A protein surface that mixes oily side chains, charged groups and exposed backbone poses an awkward chemical problem. Covering the oily parts is favorable, but every polar group stripped of water needs a new partner. Here the surface belongs to a thioredoxin family protein from Comamonadaceae, and the binder is a nanobody. All structures and binding effects are computed estimates, untested by experiment.

The target sequence: MDEGTREIGPRLWVIALCAGWCGVCRDWRPAFLATARAHPEWRFAWVDVEDEDEAMGGVDITTFPSVLIARGREALFFGAIGPSQAALERLASALENQPALLPGDAQALLERLLPEVLPRTST

The starting nanobody: QVQLQESGGGLVQAGGSLRLSCAASGNTSSFKNAGWYRQAPGKEREFVAAIYVGDITNYADSVKGRFTISRDNAKNTVYLQMNSLKPEDTAVYYCASLSYSYWGQGTQVTVSS

In silico complex, binder last:
Amino acid sequence: MDEGTREIGPRLWVIALCAGWCGVCRDWRPAFLATARAHPEWRFAWVDVEDEDEAMGGVDITTFPSVLIARGREALFFGAIGPSQAALERLASALENQPALLPGDAQALLERLLPEVLPRTST
Amino acid sequence: QVQLQESGGGLVQAGGSLRLSCAASGNTSSFKNAGWYRQAPGKEREFVAAIYVGDITNYADSVKGRFTISRDNAKNTVYLQMNSLKPEDTAVYYCASLSYSYWGQGTQVTVSS
């Protein structure tokens, strides 16, 4: 018996980084929410970067939509994504078992979001 | 930091094909997530295609079935094969490192009718 060695990391966070004035983001939000419903094993948050300006710190999102994907406290991906459910699902699935190798500013952003912003903005 | 150089743009008749290249230099180990955007005069820059870790691809609806993104890891180069080109595809095409918003200088694609 291999006690099924499960993936041992914490659950994924899939964090949208969007703005309320952004039309592409508004159009994408239904696909984001559908992804959340299809993946109860992952955690999802929709963060408005202007509402959360303090937590964003010096990080500037110049291309929307953008996402931050993390496993627990480890940032795995930070950057722009084309606005589709299928792309988000494939990317998150591929990253789930990858080592975390992001530079410190994406990791620092994640650490600022985790304590209060993500619990409040979870969907 | 990574530096990106696009090439392969030019003038082509509608229905034709072009292949764009984006060569990365500098810290090439960081060029894992790459994409193409385009900007026509008077319009906002728009997403065209992306290739992510694990060779996962993503395309704008307007280019699906006509454009293909690929890469050659040995050459640290990302490609955009553009087939069945239309005048609406006329734009400056930018290569990007998607994680840190590094951009190339752009290459002009002009599709004549």
């Amino acid at each position: 018996m291999d006690e099924g060695t499960r993936e041992i990391g914490p659950r994924l966070w899939v964090i949208a980084l969007c703005a309320g004035w952004c039309g592409v983001c508004r159009d994408w939000r239904p696909a984001f929410l559908a992804t959340a419903r299809a993946h109860p094993e992952w955690r999802f948050a929709w963060v408005d970067v202007e509402d959360e300006d303090e937590a964003m710190g010096g990080v500037d999102i110049t291309t929307f939509p953008s996402v931050l994907i993390a496993r627990g406290r480890e940032a795995l991906f930070f950057g722009a994504i084309g606005p589709s459910q299928a792309a988000l699902e494939r990317l998150a699935s591929a990253l789930e078992n990858q080592p975390a190798l992001l530079p410190g500013d994406a990791q620092a952003l994640l650490e600022r979001l985790l304590p209060e912003v993500l619990p409040r903005t979870s969907t | 930091q990574v530096q990106l150089q696009e090439s392969g743009g030019g003038l082509v008749q509608a229905g034709g094909s072009l292949r764009l290249s984006c060569a990365a230099s500098g810290n090439t180990s960081s060029f894992k997530n790459a994409g193409w955007y385009r900007q026509a005069p008077g319009k906002e820059r728009e997403f065209v295609a992306a290739i992510y870790v694990g060779d996962i691809t993503n395309y704008a609806d307007s280019v699906k079935g006509r454009f293909t993104i690929s890469r050659d890891n040995a050459k640290n180069t990302v490609y955009l094969q553009m087939n069945s080109l239309k005048p609406e595809d006329t734009a400056v095409y930018y290569c990007a490192s998607l994680s840190y918003s590094y951009w190339g200088q752009g290459t002009q694609v002009t599709v004549s009718s």

Residues are numbered sequentially along each chain, without an antibody numbering scheme. Each trial mutates the parent, the best design so far. The first parent is the starting nanobody, which has no reliably modeled position on the target.

The first trial pairs Y52V in the binder's CDR2 loop with Y100W in CDR3, and the nanobody is predicted to stick less tightly. One tyrosine shrinks to a small branched side chain while the other becomes a larger ring system. Neither design docks convincingly, so contacts cannot explain the loss.

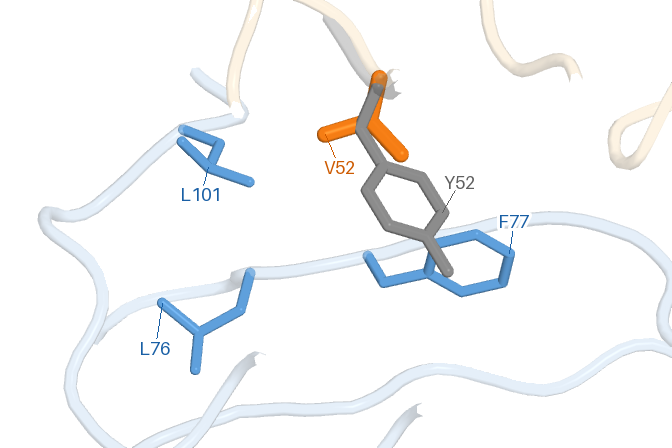
Y52V near target Leu76, Phe77 and Leu101, with the old binder laid onto the new pose, the old side chain gray, the new one orange and target residues blue. Each close-up shows one of several predicted models, with close polar atoms joined by dashes; the description keeps to bonds found in a majority of the models.

According to the prediction, the L98R variant binds worse than the parent. It puts a positive charge in place of an oily CDR3 side chain, again without a dependable pose to interpret.

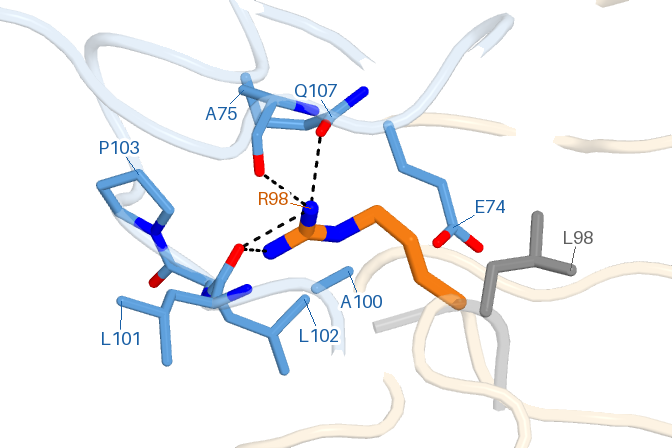
L98R near target Glu74, Leu101 and Pro103, with the old binder laid onto the new pose.

Binding after Y52M is expected to be weaker. Flexible methionine lacks tyrosine's ring and hydroxyl, but the docking remains too uncertain to say whether either matters. The starting sequence stays the parent.

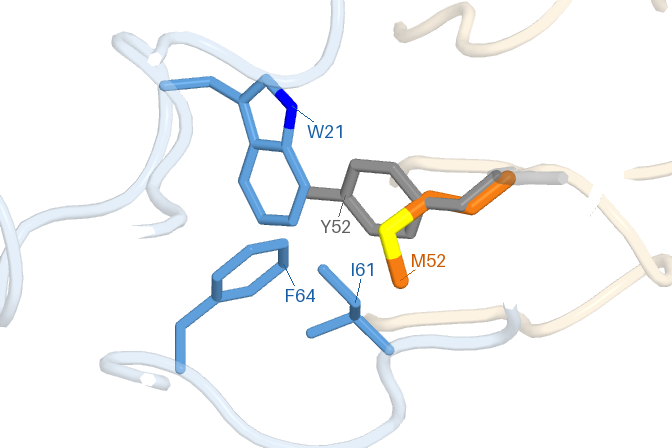
Y52M near target Trp21, Ile61 and Phe64, with the old binder laid onto the new pose.

Put simply, S101T in CDR3 makes the modeled binder stick more tightly. The nanobody now takes a definite position, with its Thr101 resting against target Thr63. Threonine keeps serine's hydroxyl and adds a methyl group, which may supply some packing or steady the loop. S101T is carried forward.

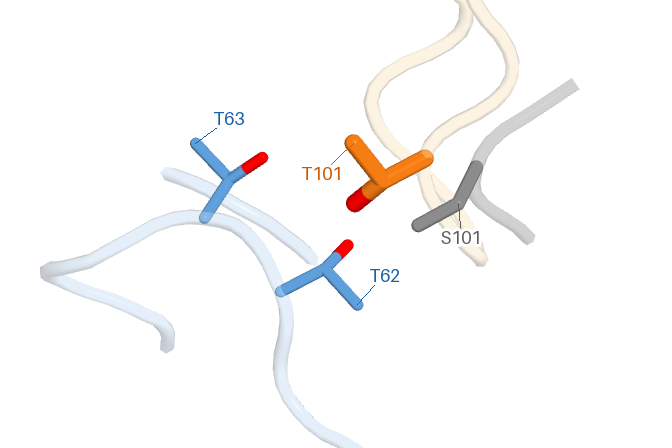
S101T beside target Thr62 and Thr63.

The N58D variant, changed in CDR2, is predicted to bind far better than this parent. Binder Asn58 touched target Gly82 and Ala87 and hydrogen bonded to the Gly82 backbone. Aspartate still touches both, but also meets target Ser84 and bonds instead to its backbone and side chain. A carboxylate is a good acceptor for backbone NH and hydroxyl groups, which plausibly outweighs binder Ile56 losing contact with target Ala94. N58D joins the parent.

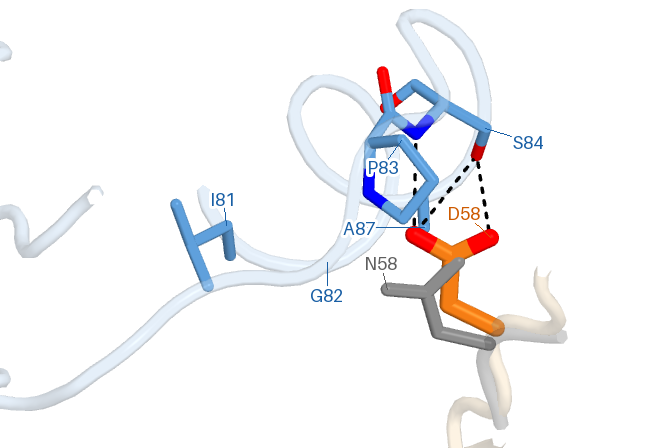
N58D beside target Gly82, Ser84 and Ala87.

Binding after S30R in CDR1 and I56L in CDR2 is computed to be weaker. Binder position 30 makes no lasting contact in either form, and Leu56 lies against target Arg90 and Leu91 just as isoleucine did. Nearby, however, binder Asp58 loses its packing against target Gly82 and Ser84 and its bond to the Ser84 backbone. The cost may therefore be indirect.

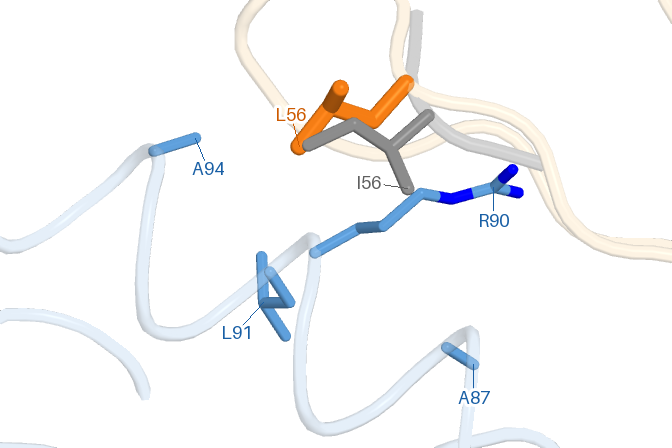
I56L among target Ala87, Arg90, Leu91 and Ala94.

Together, Y52D and D58K are predicted to make the binder stick far less tightly, and it no longer docks reliably. In the parent, Tyr52 sits against target Phe77, Ile81 and Leu91 and hydrogen bonds to the Gly82 backbone. Aspartate would bring charge into that oily patch, while lysine at binder position 58 cannot accept hydrogen bonds from target Ser84. Either could do the damage.

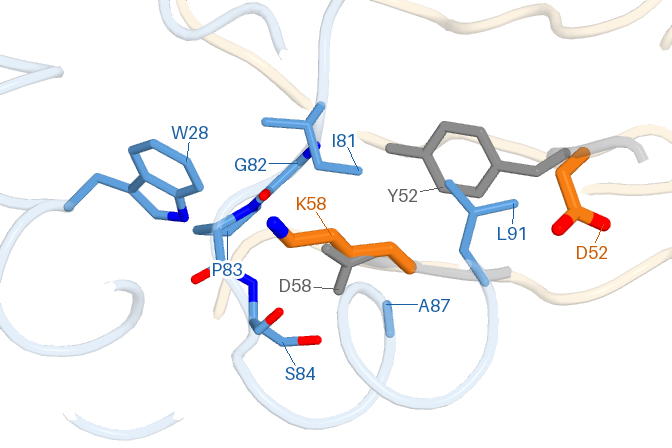
Y52D and D58K laid onto the parent's pose, near target Ile81, Gly82, Ser84 and Leu91.

In the model, the variant with I56V and S99L binds far worse than the parent. The shorter binder Val56 keeps target Arg90 but loses Leu91. In CDR3, Leu99 gains contact with target Phe77 and Leu102 but gives up serine's hydrogen bond to the Phe78 backbone. The new oily contacts apparently fail to cover the losses, though the blame cannot be divided.

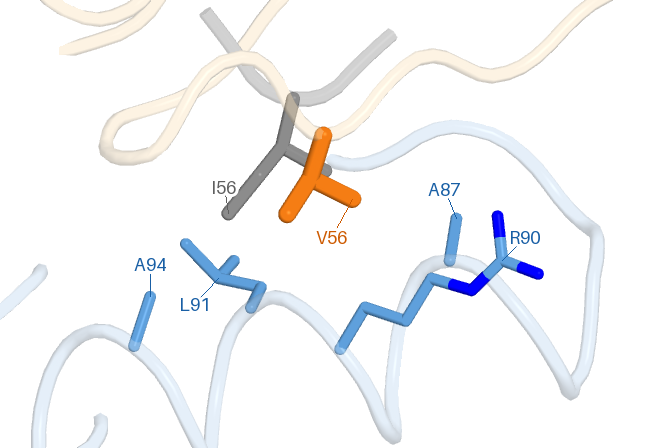
I56V among target Ala87, Arg90, Leu91 and Ala94.

Predicted binding after Y52I and I56L is far weaker, with no trustworthy pose. Both new side chains are hydrophobic, so oiliness alone seems insufficient around target Phe77, Ile81 and Leu91. Isoleucine lacks the reach and hydroxyl of binder Tyr52, although Leu56 may contribute to the drop.

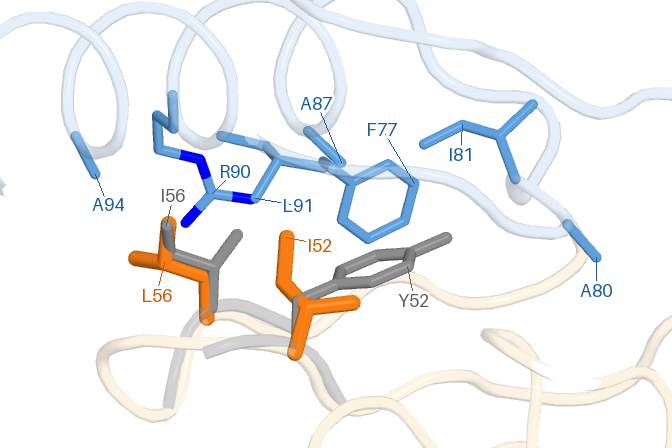
Y52I and I56L laid onto the parent's pose, near target Phe77, Ile81, Arg90 and Leu91.

Combining Y52W with L98I is expected to loosen the binder's grip greatly, and its placement again becomes uncertain. Tryptophan may be too bulky for tyrosine's spot. But the parent's Leu98 also makes a backbone-to-backbone hydrogen bond with target Ala80, so two attachment points are at stake.

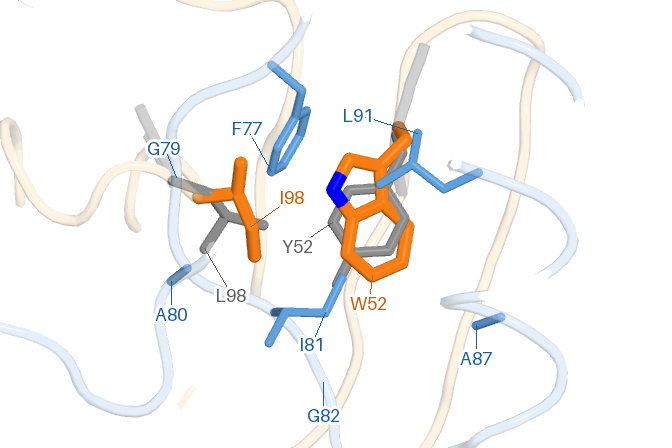
Y52W and L98I laid onto the parent's pose, near target Phe77, Ala80, Ile81 and Leu91.

According to the prediction, the variant with L98I alone binds far worse than the parent. Binder Ile98 touches target Phe77, and the backbone bond to Ala80 disappears. Isoleucine branches closer to the main chain than leucine does, which may pull the backbones out of alignment. Even swapping isomers can cost a bond that the side chain does not itself make.

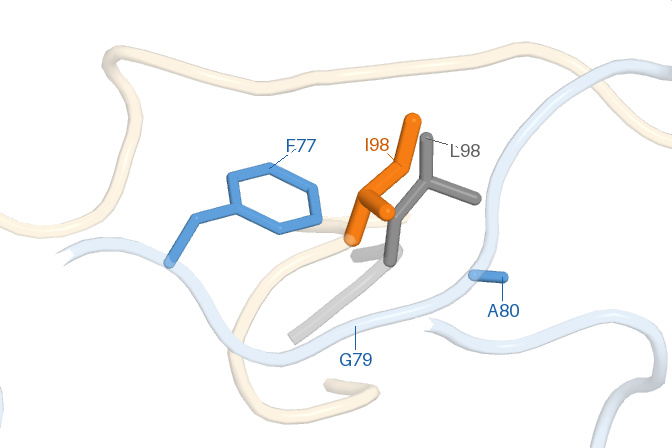
L98I beside target Phe77, Gly79 and Ala80.

Binding after I56R is modeled as far weaker, and no clear docking survives. Binder Ile56 leaned on Arg90 and Leu91 in a target helix. An arginine there would face a like charge and an oily side chain, probably a poor match for both.

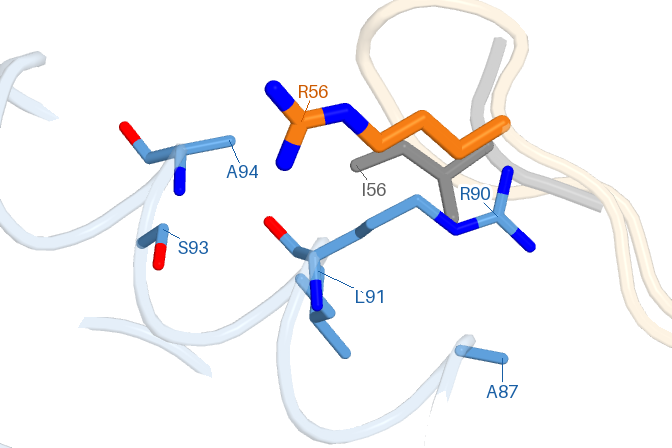
I56R laid onto the parent's pose, near target Arg90, Leu91 and Ala94.

Put simply, Y100R leaves the binder predicted to stick about as before. Binder Tyr100 lay against target Phe78, Pro103 and Asp105 and hydrogen bonded to the Ala106 backbone. Arginine replaces all this with a salt bridge to Asp105, apparently an even trade. The parent keeps its tyrosine.

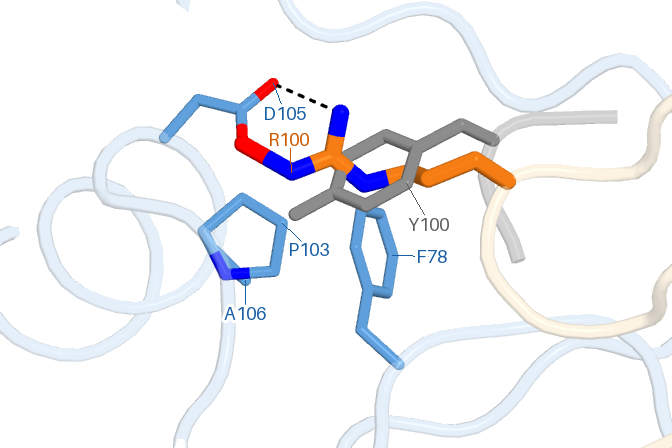
Y100R beside target Phe78, Pro103, Asp105 and Ala106.

The variant carrying D58S and T101P is computed to bind far worse than the parent. Binder Ser58 only grazes target Gly82, Ser84 and Ala87, without aspartate's hydrogen bonds. Binder Pro101 brushes target Thr63, where threonine's contact was already faint. The missing bonds are a likely cause, though proline could also distort CDR3.

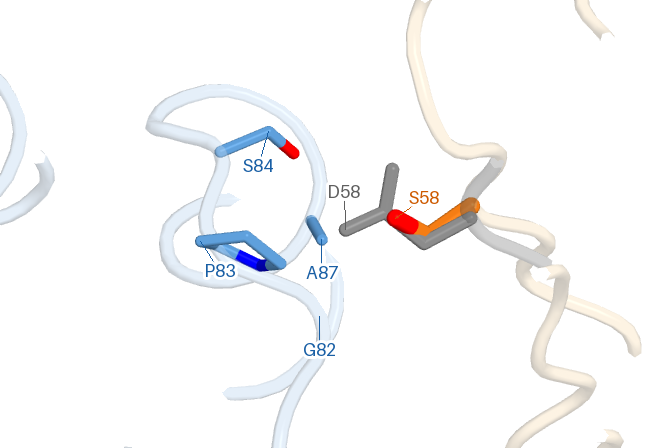
D58S beside target Gly82, Pro83, Ser84 and Ala87.

Binding after Y52R and S99D is expected to be far weaker, and the nanobody has no settled position. Arginine would put charge against target Phe77, Ile81 and Leu91, while aspartate removes the hydroxyl available to bond with the target's Phe78 backbone. Both are plausible liabilities. The parent still carries just S101T and N58D.

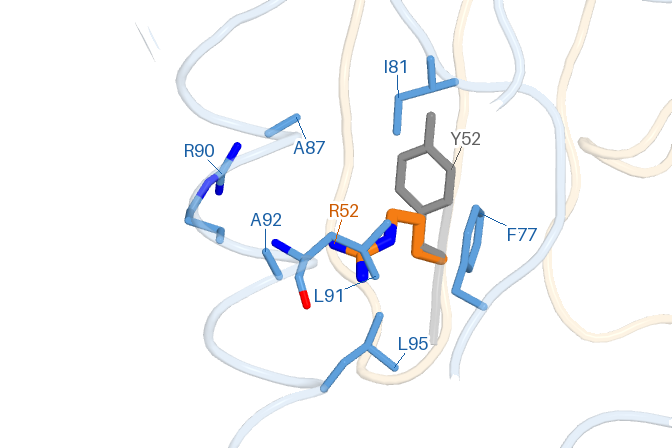
Y52R laid onto the parent's pose, near target Phe77, Ile81, Arg90 and Leu91.

The CDR2 mutations V53Y and G54I are predicted to make the binder stick more tightly. Its Val53 scarcely reached target Leu91 and Leu95, and its Gly54 had no consistent partner. Now Tyr53 lies against target Phe77, Leu95 and Leu101 and hydrogen bonds to the Leu76 backbone, while Ile54 covers target Leu91, Ala94, Leu95 and Gln98.

Elsewhere, binder Ile56 regains target Ala94, but binder Asp58 loses its Gly82 contact and its bonds to Ser84. Burying more hydrophobic surface seems worth that price. Both mutations are carried forward, with their separate contributions unknown.

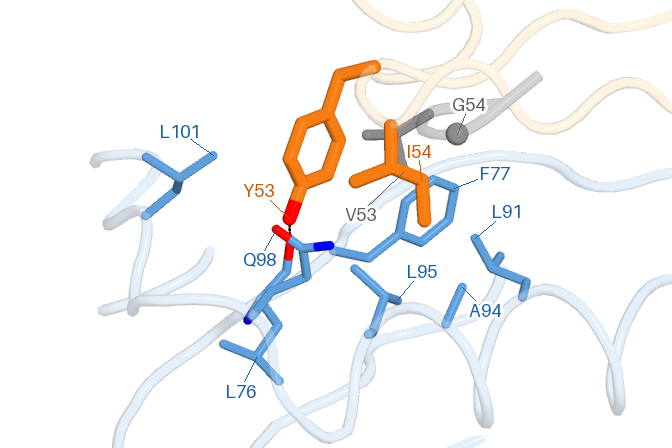
V53Y and G54I among target Leu76, Phe77, Leu91, Ala94, Leu95, Gln98 and Leu101.

Made on this parent, the variant with S30R and I56L binds better, according to the prediction. Binder Arg30 still finds no steady partner, while position 56 moves from target Ala94 to Arg90 and Leu91. This same pair was unfavorable earlier, when it disturbed the hold of binder Asp58 on target Ser84. With those hydrogen bonds already gone, leucine may suit the remodeled loop, though an effect of Arg30 cannot be excluded. Both mutations are kept.

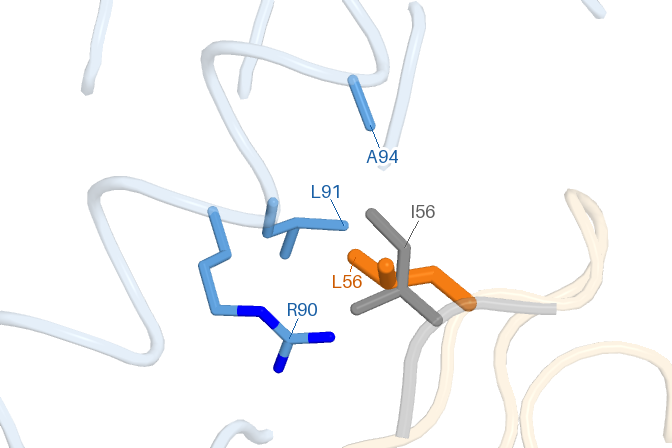
I56L beside target Arg90, Leu91 and Ala94.

This is the best design overall, carrying S30R, V53Y, G54I, I56L, N58D and S101T, and it is predicted to bind far better than the start, in a well-defined pose.

Its sequence: QVQLQESGGGLVQAGGSLRLSCAASGNTSRFKNAGWYRQAPGKEREFVAAIYYIDLTDYADSVKGRFTISRDNAKNTVYLQMNSLKPEDTAVYYCASLSYTYWGQGTQVTVSS

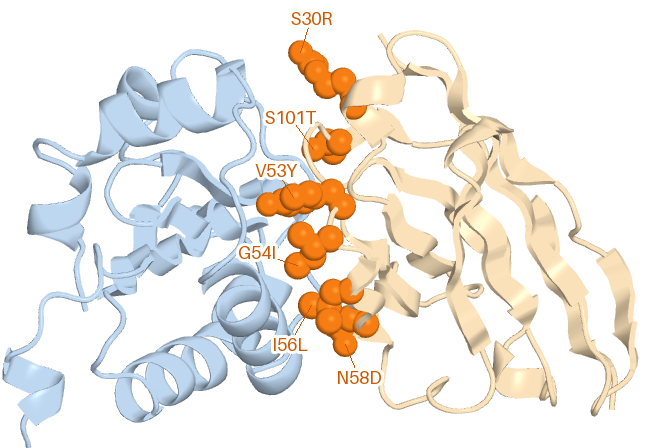
The whole final complex, with the target pale blue, the binder pale orange and side chains that differ from the start as orange spheres.

For this target, the predictions favor a CDR2 that covers the hydrophobic patch spanning strand and helix. That means tyrosine at binder position 52 against target Phe77, Ile81 and Leu91, and large side chains at 53 and 54, here tyrosine and isoleucine, around target Leu95. Binder position 56 suits leucine or isoleucine, depending on its neighbors. At 58 they favor aspartate, which ends up touching target Ala87 and forming a salt bridge with Arg90, a residue also held by the backbone of binder Thr57.

In CDR3, the models favor Leu98 and Ser99, which bond to the target backbone at Ala80 and Phe78, and threonine at 101 beside target Thr62. Binder position 100 tolerates tyrosine or arginine. The framework completes the interface, with Tyr37 and Trp103 on target Thr63 and Phe47 on target Gly82 and Pro83.

The predictions argue most directly against arginine at binder position 56 and isoleucine or arginine at 98. Every variant replacing Tyr52, Asp58 or Ser99 also fares worse, though mostly alongside other mutations. They favor keeping charge off the oily patch, preserving CDR3's bonds to the target strand, and judging even conservative swaps in the context of the surrounding loop.